# Side-chain substitutions in a minibinder against a Catenulispora sigma factor

The surface covered by the binder was largely helical, with exposed leucine, methionine and aromatic side chains bordered by charged residues. It belonged to an ECF-subfamily sigma-24 subunit of RNA polymerase from Catenulispora. All structures and effects on binding came from a structure prediction model's assessment of the interface, and none was measured.

Target sequence: MAHDTTERLRGFEEFVATRSQSLMRTAFLLVGTREGAEDLVQSALEKTFPRWSRVRRMDTPEAYVRRIVVNNAHAAWRSAKRLPTVELPGGSDSPALAAASVATAAGDHAEDVTLRDSLLRALDELPHGMRTIVVLRYWEELSVQEVAELRRCSAGTVKSQAARGLARLRELMTAEARSER

Starting design: MSLEEKFEKFLREFREYLAGKLSKEEARELAIFLLDLFGEVDKQGASKKIRKILRKVMFFFLFKERKR

Predicted complex (target, then binder):
């Protein structure tokens, strides 16, 4: 009885301890803020816990949870898109403050902060679907087929959106380099 | 230049970046080079090892994570 309950829940705490950082990175790459990423990962883990005995037997339990993180991000974007007052006073000051806070914690050099901020700004300029496909294809190393299944789109769409996403990021970064000559 | 040659060139420049030898403009050009390599790897089906290294470098740029 107590043994059976412990056995069914075995490994969840270890999974959270060892996989939360990777899930947080995925979530942060999607929503661009630490607080948003924490909310996405926490919600995904809360959904996983009741199903853990089944999930732990999967080939890749982390992939199951990551799918929930991705779906939660898109749901949040759809909700924000319907809300007319998502903009904060002063425009993008809050995202800039969050980015500066993260940069301050990571580095001591102004040039490092500028490069990181350039990468984050470029990611924020991508349409949400394109951003998701770039992140999953290149930084989570999912195959074209895996991304297509997760996003419920064709392999051709995954390939084209991934290529266009990288090209757009290069364009945005190049435009900034020219403006600073 | 082959994908492997581009990757080795990238690694040499990344080591210079880590040594603090790149200007701000050169560091941004290195990040653009990294994005270009992601595209090349995708087109050519490069080895899993190359893809993993490029991913680690991208995470270094974004998160400054260097695990011991």
């Amino acid at each position: 009885m107590a043994h059976d309950t412990t056995e069914r829940l075995r490994g969840f705490e270890e999974f959270v301890a060892t996989r939360s950082q990777s899930l947080m990175r995925t979530a942060f790459l999607l929503v661009g803020t630490r607080e948003g990423a924490e909310d996405l990962v926490q919600s995904a883990l809360e959904k996983t816990f009741p199903r853990w005995s089944r999930v732990r037997r999967m080939d890749t339990p982390e992939a199951y949870v990551r799918r929930i993180v991705v779906n939660n991000a898109h749901a949040a974007w759809r909700s924000a898109k319907r809300l007319p007052t998502v903009e904060l006073p002063g425009g993008s000051d809050s995202p800039a403050l969050a980015a500066a806070s993260v940069a301050t914690a990571a580095g001591d050099h102004a040039e490092d902060v500028t490069l990181r901020d350039s990468l984050l700004r470029a990611l924020d300029e991508l349409p949400h679907g394109m951003r998701t496909i770039v992140v999953l294809r290149y930084w989570e190393e999912l195959s074209v087929q895996e991304v297509a299944e997760l996003r419920r789109c064709s392999a051709g769409t995954v390939k084209s959106q991934a290529a266009r996403g990288l090209a757009r990021l290069r364009e945005l970064m190049t435009a900034e380099a020219r403006s600073e000559r | 230049m082959s994908l492997e040659e581009k990757f080795e060139k990238f690694l040499r420049e990344f080591r210079e970046y880590l040594a603090g030898k790149l200007s701000k403009e050169e560091a941004r050009e290195l990040a653009i080079f990294l994005l270009d390599l992601f595209g090349e790897v995708d087109k050519q089906g490069a080895s899993k090892k190359i893809r993993k290294i490029l991913r680690k470098v991208m995470f270094f740029f974004l998160f400054k994570e260097r695990k011991r």

The 68-residue binder engaged this surface mainly through its second and third helices. Each mutant was compared with the parent sequence, the best design up to that point. Residues belong to the binder unless assigned to the target.

## 1. Positions 36 and 62

With glutamate in place of Asp36 and lysine in place of Leu62, the mutant was a poorer predicted binder. Lys62 kept the backbone hydrogen bond to target Arg116 but lost the packing against target Leu119 and Leu120, and the binder shifted. A charge probably suited this nonpolar patch badly. Either acid at 36 only grazed target Arg170.

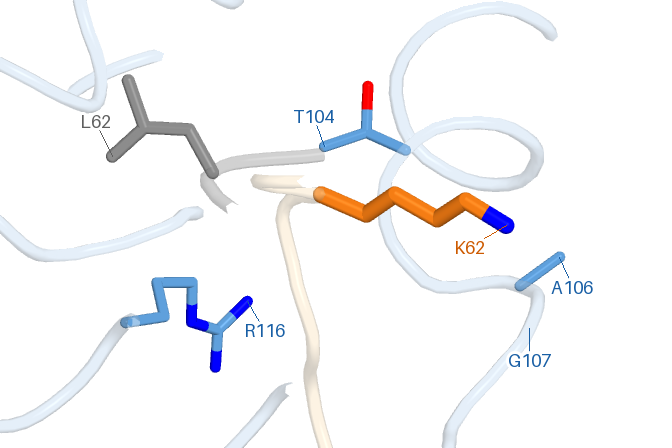
Lysine (orange) in place of Leu62 (gray), with target Thr104, Ala106, Gly107 and Arg116 (blue) and the old binder laid onto the new pose. Dashes in these pictures mark polar contacts in a single prediction; a bond that most other predictions lack is treated as absent in the text.

## 2. Positions 25, 28 and 39

Lysine in place of Glu25, asparagine in place of Arg28 and glutamine in place of Gly39 had a negative predicted effect, and the binder could not be placed with confidence. Arg28 had hydrogen-bonded to target Ser118 and paired with target Glu180. Asparagine may have been too short to do so, or glutamine may have crowded target Leu166.

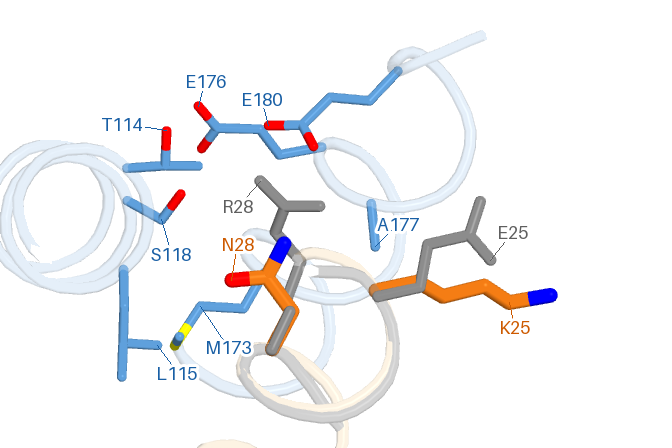
Asparagine in place of Arg28 and lysine in place of Glu25, with target residues including Ser118, Ala177 and Glu180.

## 3. Positions 35 and 55

Valine in place of Leu35 and lysine in place of Arg55 made binding less likely, by the model, and left the pose uncertain. Leu35 had rested on target Leu169 and Arg170, which the shorter valine might not reach. Arg55's contacts with target Trp139 and Glu141 could also have suffered.

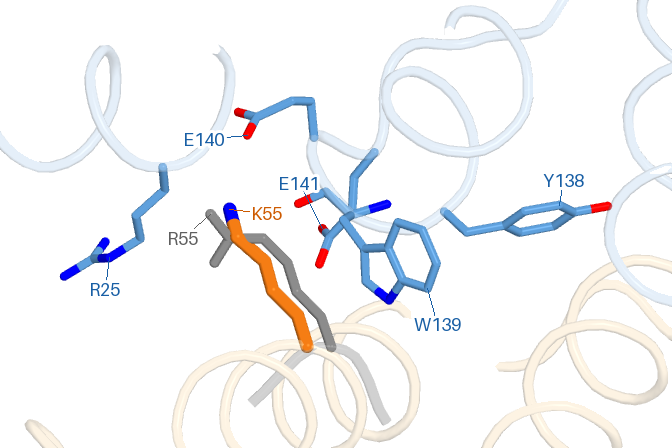
Lysine in place of Arg55, with target Arg25 and Tyr138 through Glu141.

## 4. Positions 24, 25 and 35

Tyrosine in place of Lys24, with asparagine in place of both Glu25 and Leu35, was computed to be strongly unfavorable. No reliable pose emerged. A polar amide against target Leu169 was a plausible cause, although Lys24's packing on target Thr114 was also at stake.

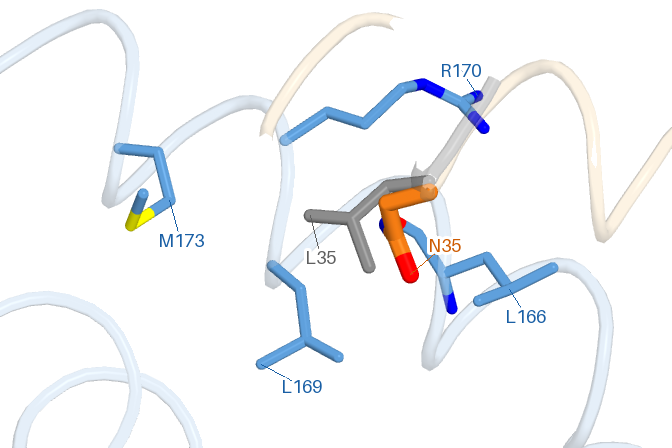
Asparagine in place of Leu35, laid onto the parent's pose, with target Leu166, Leu169, Arg170 and Met173.

## 5. Positions 44, 46 and 58

Glutamate in place of Gln44, proline in place of Ala46 and phenylalanine in place of Met58 left predicted binding about the same. Positions 44 and 46 made no lasting target contact. The ring at 58 reached beyond target Trp139 to Leu29 and Leu119, but the added packing brought no net gain, and the parent sequence was retained.

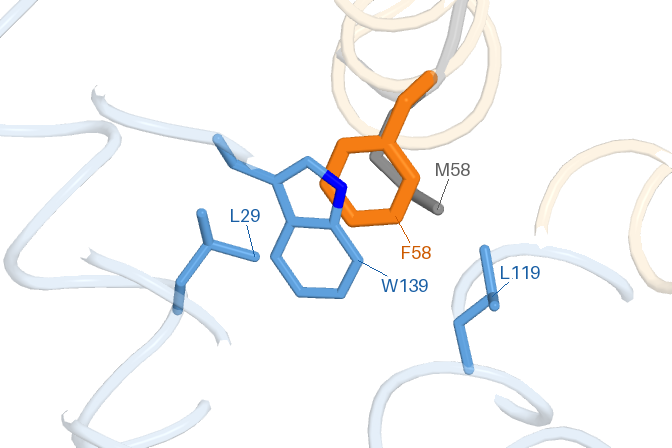
Phenylalanine in place of Met58, with target Leu29, Leu119 and Trp139.

## 6. Position 52

The predicted effect of arginine in place of Lys52 was neutral. Both side chains were positive, and both merely brushed target Glu141.

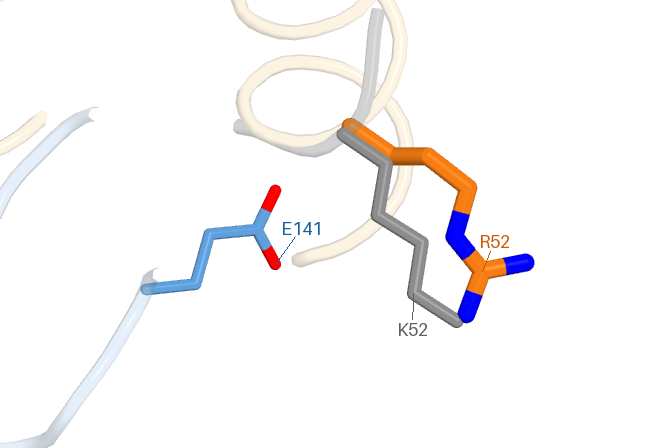
Arginine in place of Lys52, with target Glu141.

## 7. Positions 35 and 51

With threonine in place of Leu35 and tryptophan in place of Arg51, the modelled interface deteriorated sharply and had no dependable pose. Arg51 had scarcely met target Glu141, so suspicion fell mainly on position 35. Like valine and asparagine, threonine offered less nonpolar surface to target Leu169, though none of the three was tested alone.

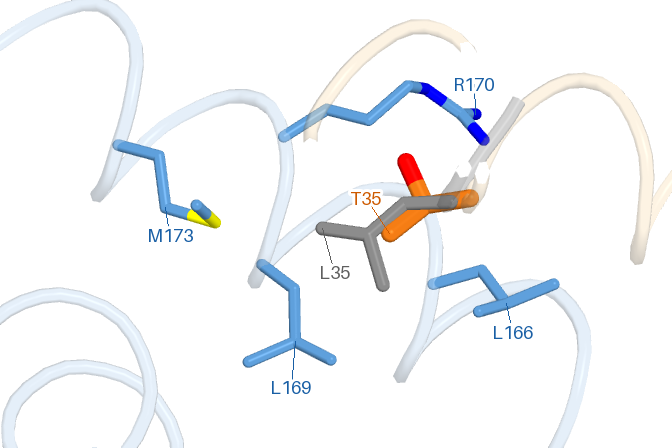
Threonine in place of Leu35, with target Leu166, Leu169, Arg170 and Met173.

## 8. Positions 27, 32 and 52

Serine in place of Ala27, glutamine in place of Ile32 and valine in place of Lys52 gave a much poorer predicted binder, whose placement was unresolved. Ile32 had packed on target Met173, and Ala27 lay at the edge of target Leu115. Polar groups beside these nonpolar residues may have been costly.

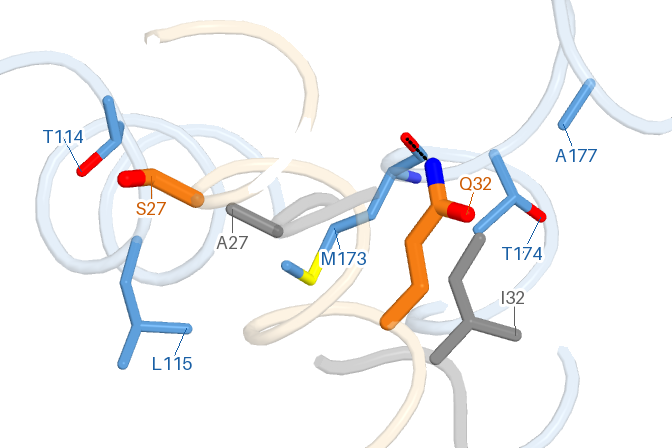
Glutamine in place of Ile32 and serine in place of Ala27, with target residues including Leu115 and Met173.

## 9. Positions 36 and 62

Glutamate in place of Asp36, now with phenylalanine in place of Leu62, was computed to be unfavorable, with the pose in doubt. A rigid ring perhaps fitted target Leu119 and Leu120 less well than leucine had. However, mutant 1 also carried Glu36, which could have contributed both times.

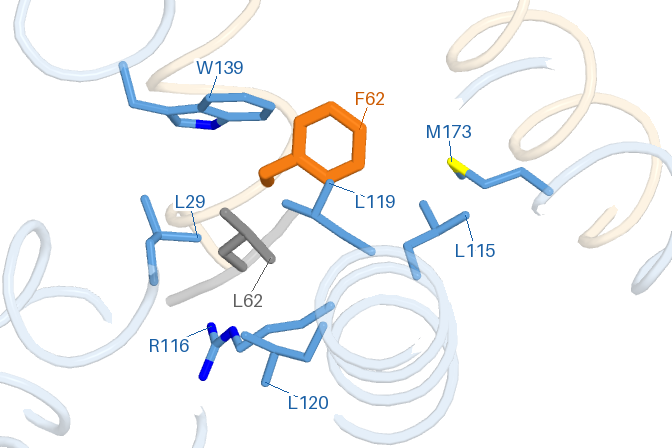
Phenylalanine in place of Leu62, with target residues including Arg116, Leu119 and Leu120.

## 10. Positions 28 and 55

Tyrosine in place of Arg28 and serine in place of Arg55 made binding far more likely, by the model. Tyr28 gave up the salt bridge to target Glu180, but kept a hydrogen bond to target Ser118 and spread its packing over target Leu115, Met173, Glu176 and Ala177. Ser55 removed a positive charge near target Arg25 and hydrogen-bonded to target Glu141 and the backbone of target Tyr138. Broader packing and reduced repulsion could each have helped. Both substitutions entered the parent sequence.

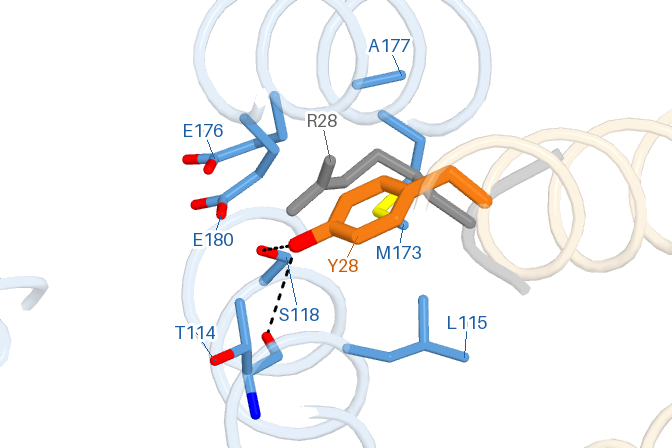
Tyrosine in place of Arg28, with target residues including Leu115, Ser118, Met173 and Glu180.

## 11. Positions 42 and 62

Tryptophan in place of both Asp42 and Leu62 had a strongly negative predicted effect, and no trustworthy pose was found. Asp42 had formed a salt bridge with target Arg137 and a hydrogen bond with target Tyr138, while Leu62 sat among target Leu29, Leu119, Leu120 and Trp139. The mutant removed the acid and probably overfilled that pocket.

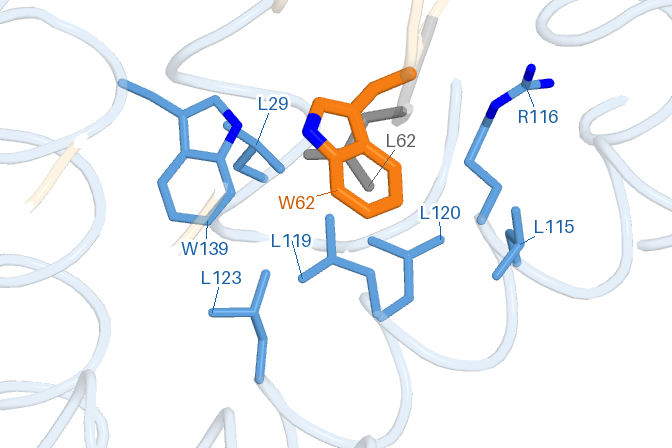
Tryptophan in place of Leu62, with target residues including Leu29, Leu119, Leu120 and Trp139.

## 12. Positions 24, 52 and 67

Asparagine in place of Lys24, with arginine in place of both Lys52 and Lys67, left the modelled interface essentially as good as before. Asn24 gained a hydrogen bond to target Glu180 and Arg52 a salt bridge to target Glu141, while position 67 had no persistent contact. Such polar pairings may have gained little over contact with water, and the substitutions were not kept.

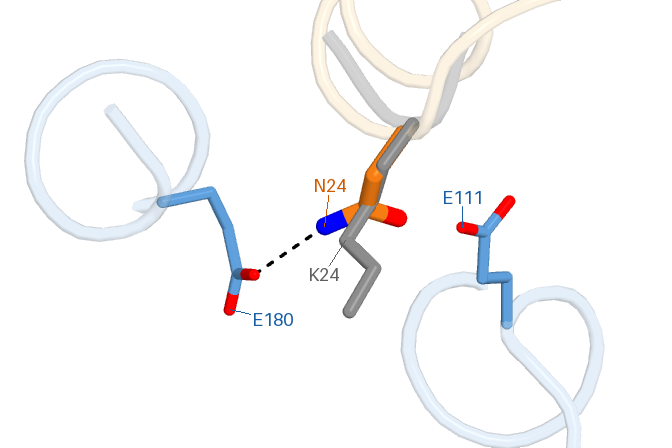
Asparagine in place of Lys24, with target Glu111 and Glu180.

## 13. Positions 25, 32 and 58

With lysine in place of Glu25, alanine in place of Ile32 and leucine in place of Met58, the modelled interface improved. Lys25, previously part of mutant 2, hydrogen-bonded to the backbone of target Ala177 and put a positive charge beside target Glu180. Leu58 packed on target Tyr138 as well as Trp139. Ala32 surrendered most of isoleucine's packing, but neighboring Ala31 now met target Met173, suggesting that a small side chain let the helix settle closer. All three were carried forward, their separate contributions unknown.

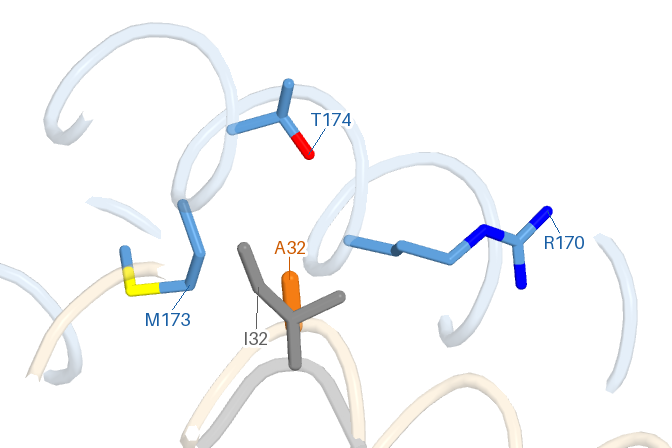
Alanine in place of Ile32, with target Arg170, Met173 and Thr174.

## 14. Position 52

Arginine in place of Lys52 was neither a better nor a poorer predicted binder than the new parent sequence. Lysine's salt bridge to target Glu141 dwindled to a glancing contact, which suggested that the pairing mattered little. Lys52 stayed.

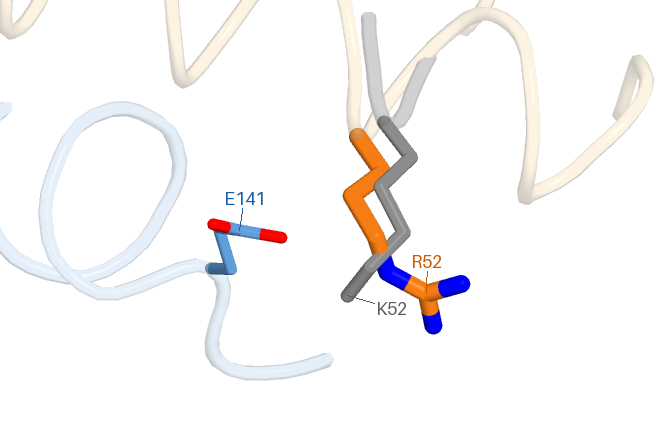
Arginine in place of Lys52, beside target Glu141.

## 15. Position 67

Arginine in place of Lys67 had no appreciable predicted effect and was not adopted. The lysine had paired with target Glu141 and hydrogen-bonded to the backbone of target Trp139, whereas arginine held no stable contact. These interactions, made from the terminal loop, were apparently dispensable.

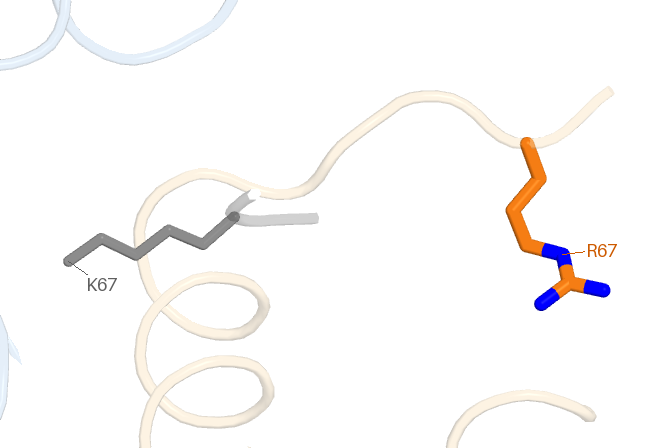
Arginine in place of Lys67, with the old binder laid onto the new pose and no target residue near enough to draw.

## 16. Position 35

Phenylalanine in place of Leu35 produced a better predicted binder and was kept. The ring preserved packing on target Leu169 and Arg170 and added target Leu119, Leu166 and Met173, although Leu62 lost touch with target Leu29. This lone substitution suggested a nonpolar pocket that leucine had underfilled, consistent with the earlier results for valine, asparagine and threonine.

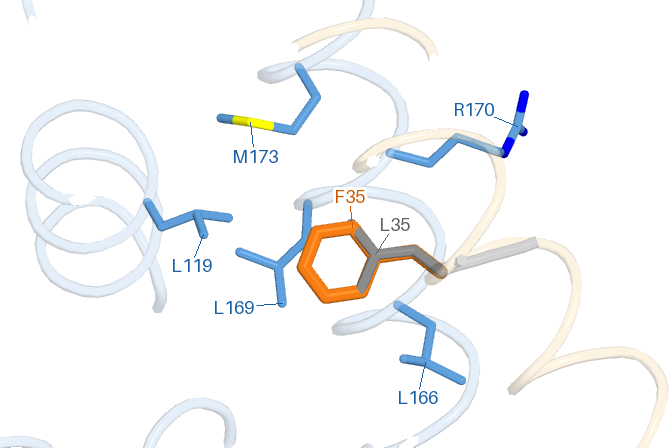
Phenylalanine in place of Leu35, with target Leu119, Leu166, Leu169, Arg170 and Met173.

## The final design and the target's preferences

Mutant 16 was the best design overall, with a confidently modelled interface, and was a far better predicted binder than the start. It carried Lys25, Tyr28, Ala32, Phe35, Ser55 and Leu58.

Final design: MSLEEKFEKFLREFREYLAGKLSKKEAYELAAFLFDLFGEVDKQGASKKIRKILSKVLFFFLFKERKR

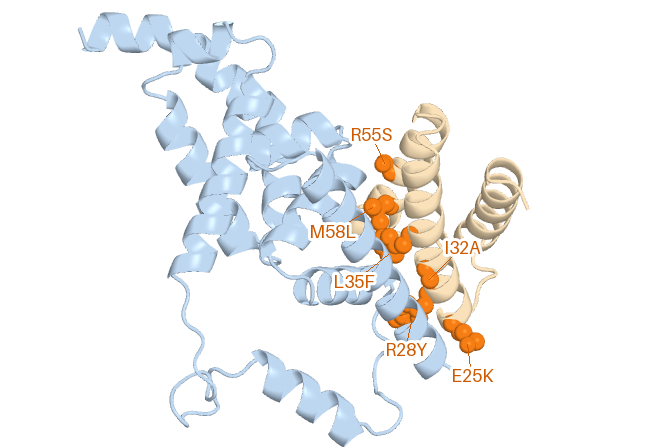
The final complex, with the target pale blue, the binder pale orange and side chains differing from the start as orange spheres.

The predictions favored a well-fitted nonpolar core: phenylalanine at 35 against target Leu166, Leu169 and Met173, tyrosine at 28 across target Leu115 and Ser118, and leucine at 62 against target Leu119, Leu120 and Trp139. The unaltered Phe38, Phe59, Phe61 and Phe63 completed this packing. Around it, the preferred designs had an acid at 42 facing target Arg137, a small hydroxyl side chain at 55, lysine at 25, alanine at 32 and leucine at 58.

The predictions argued against smaller or polar residues at 35, charged or aromatic residues at 62, glutamine at 32 and loss of the acid at 42, although each was tested only alongside other substitutions. Exchanging lysine for arginine at 52 or 67 offered no computed advantage.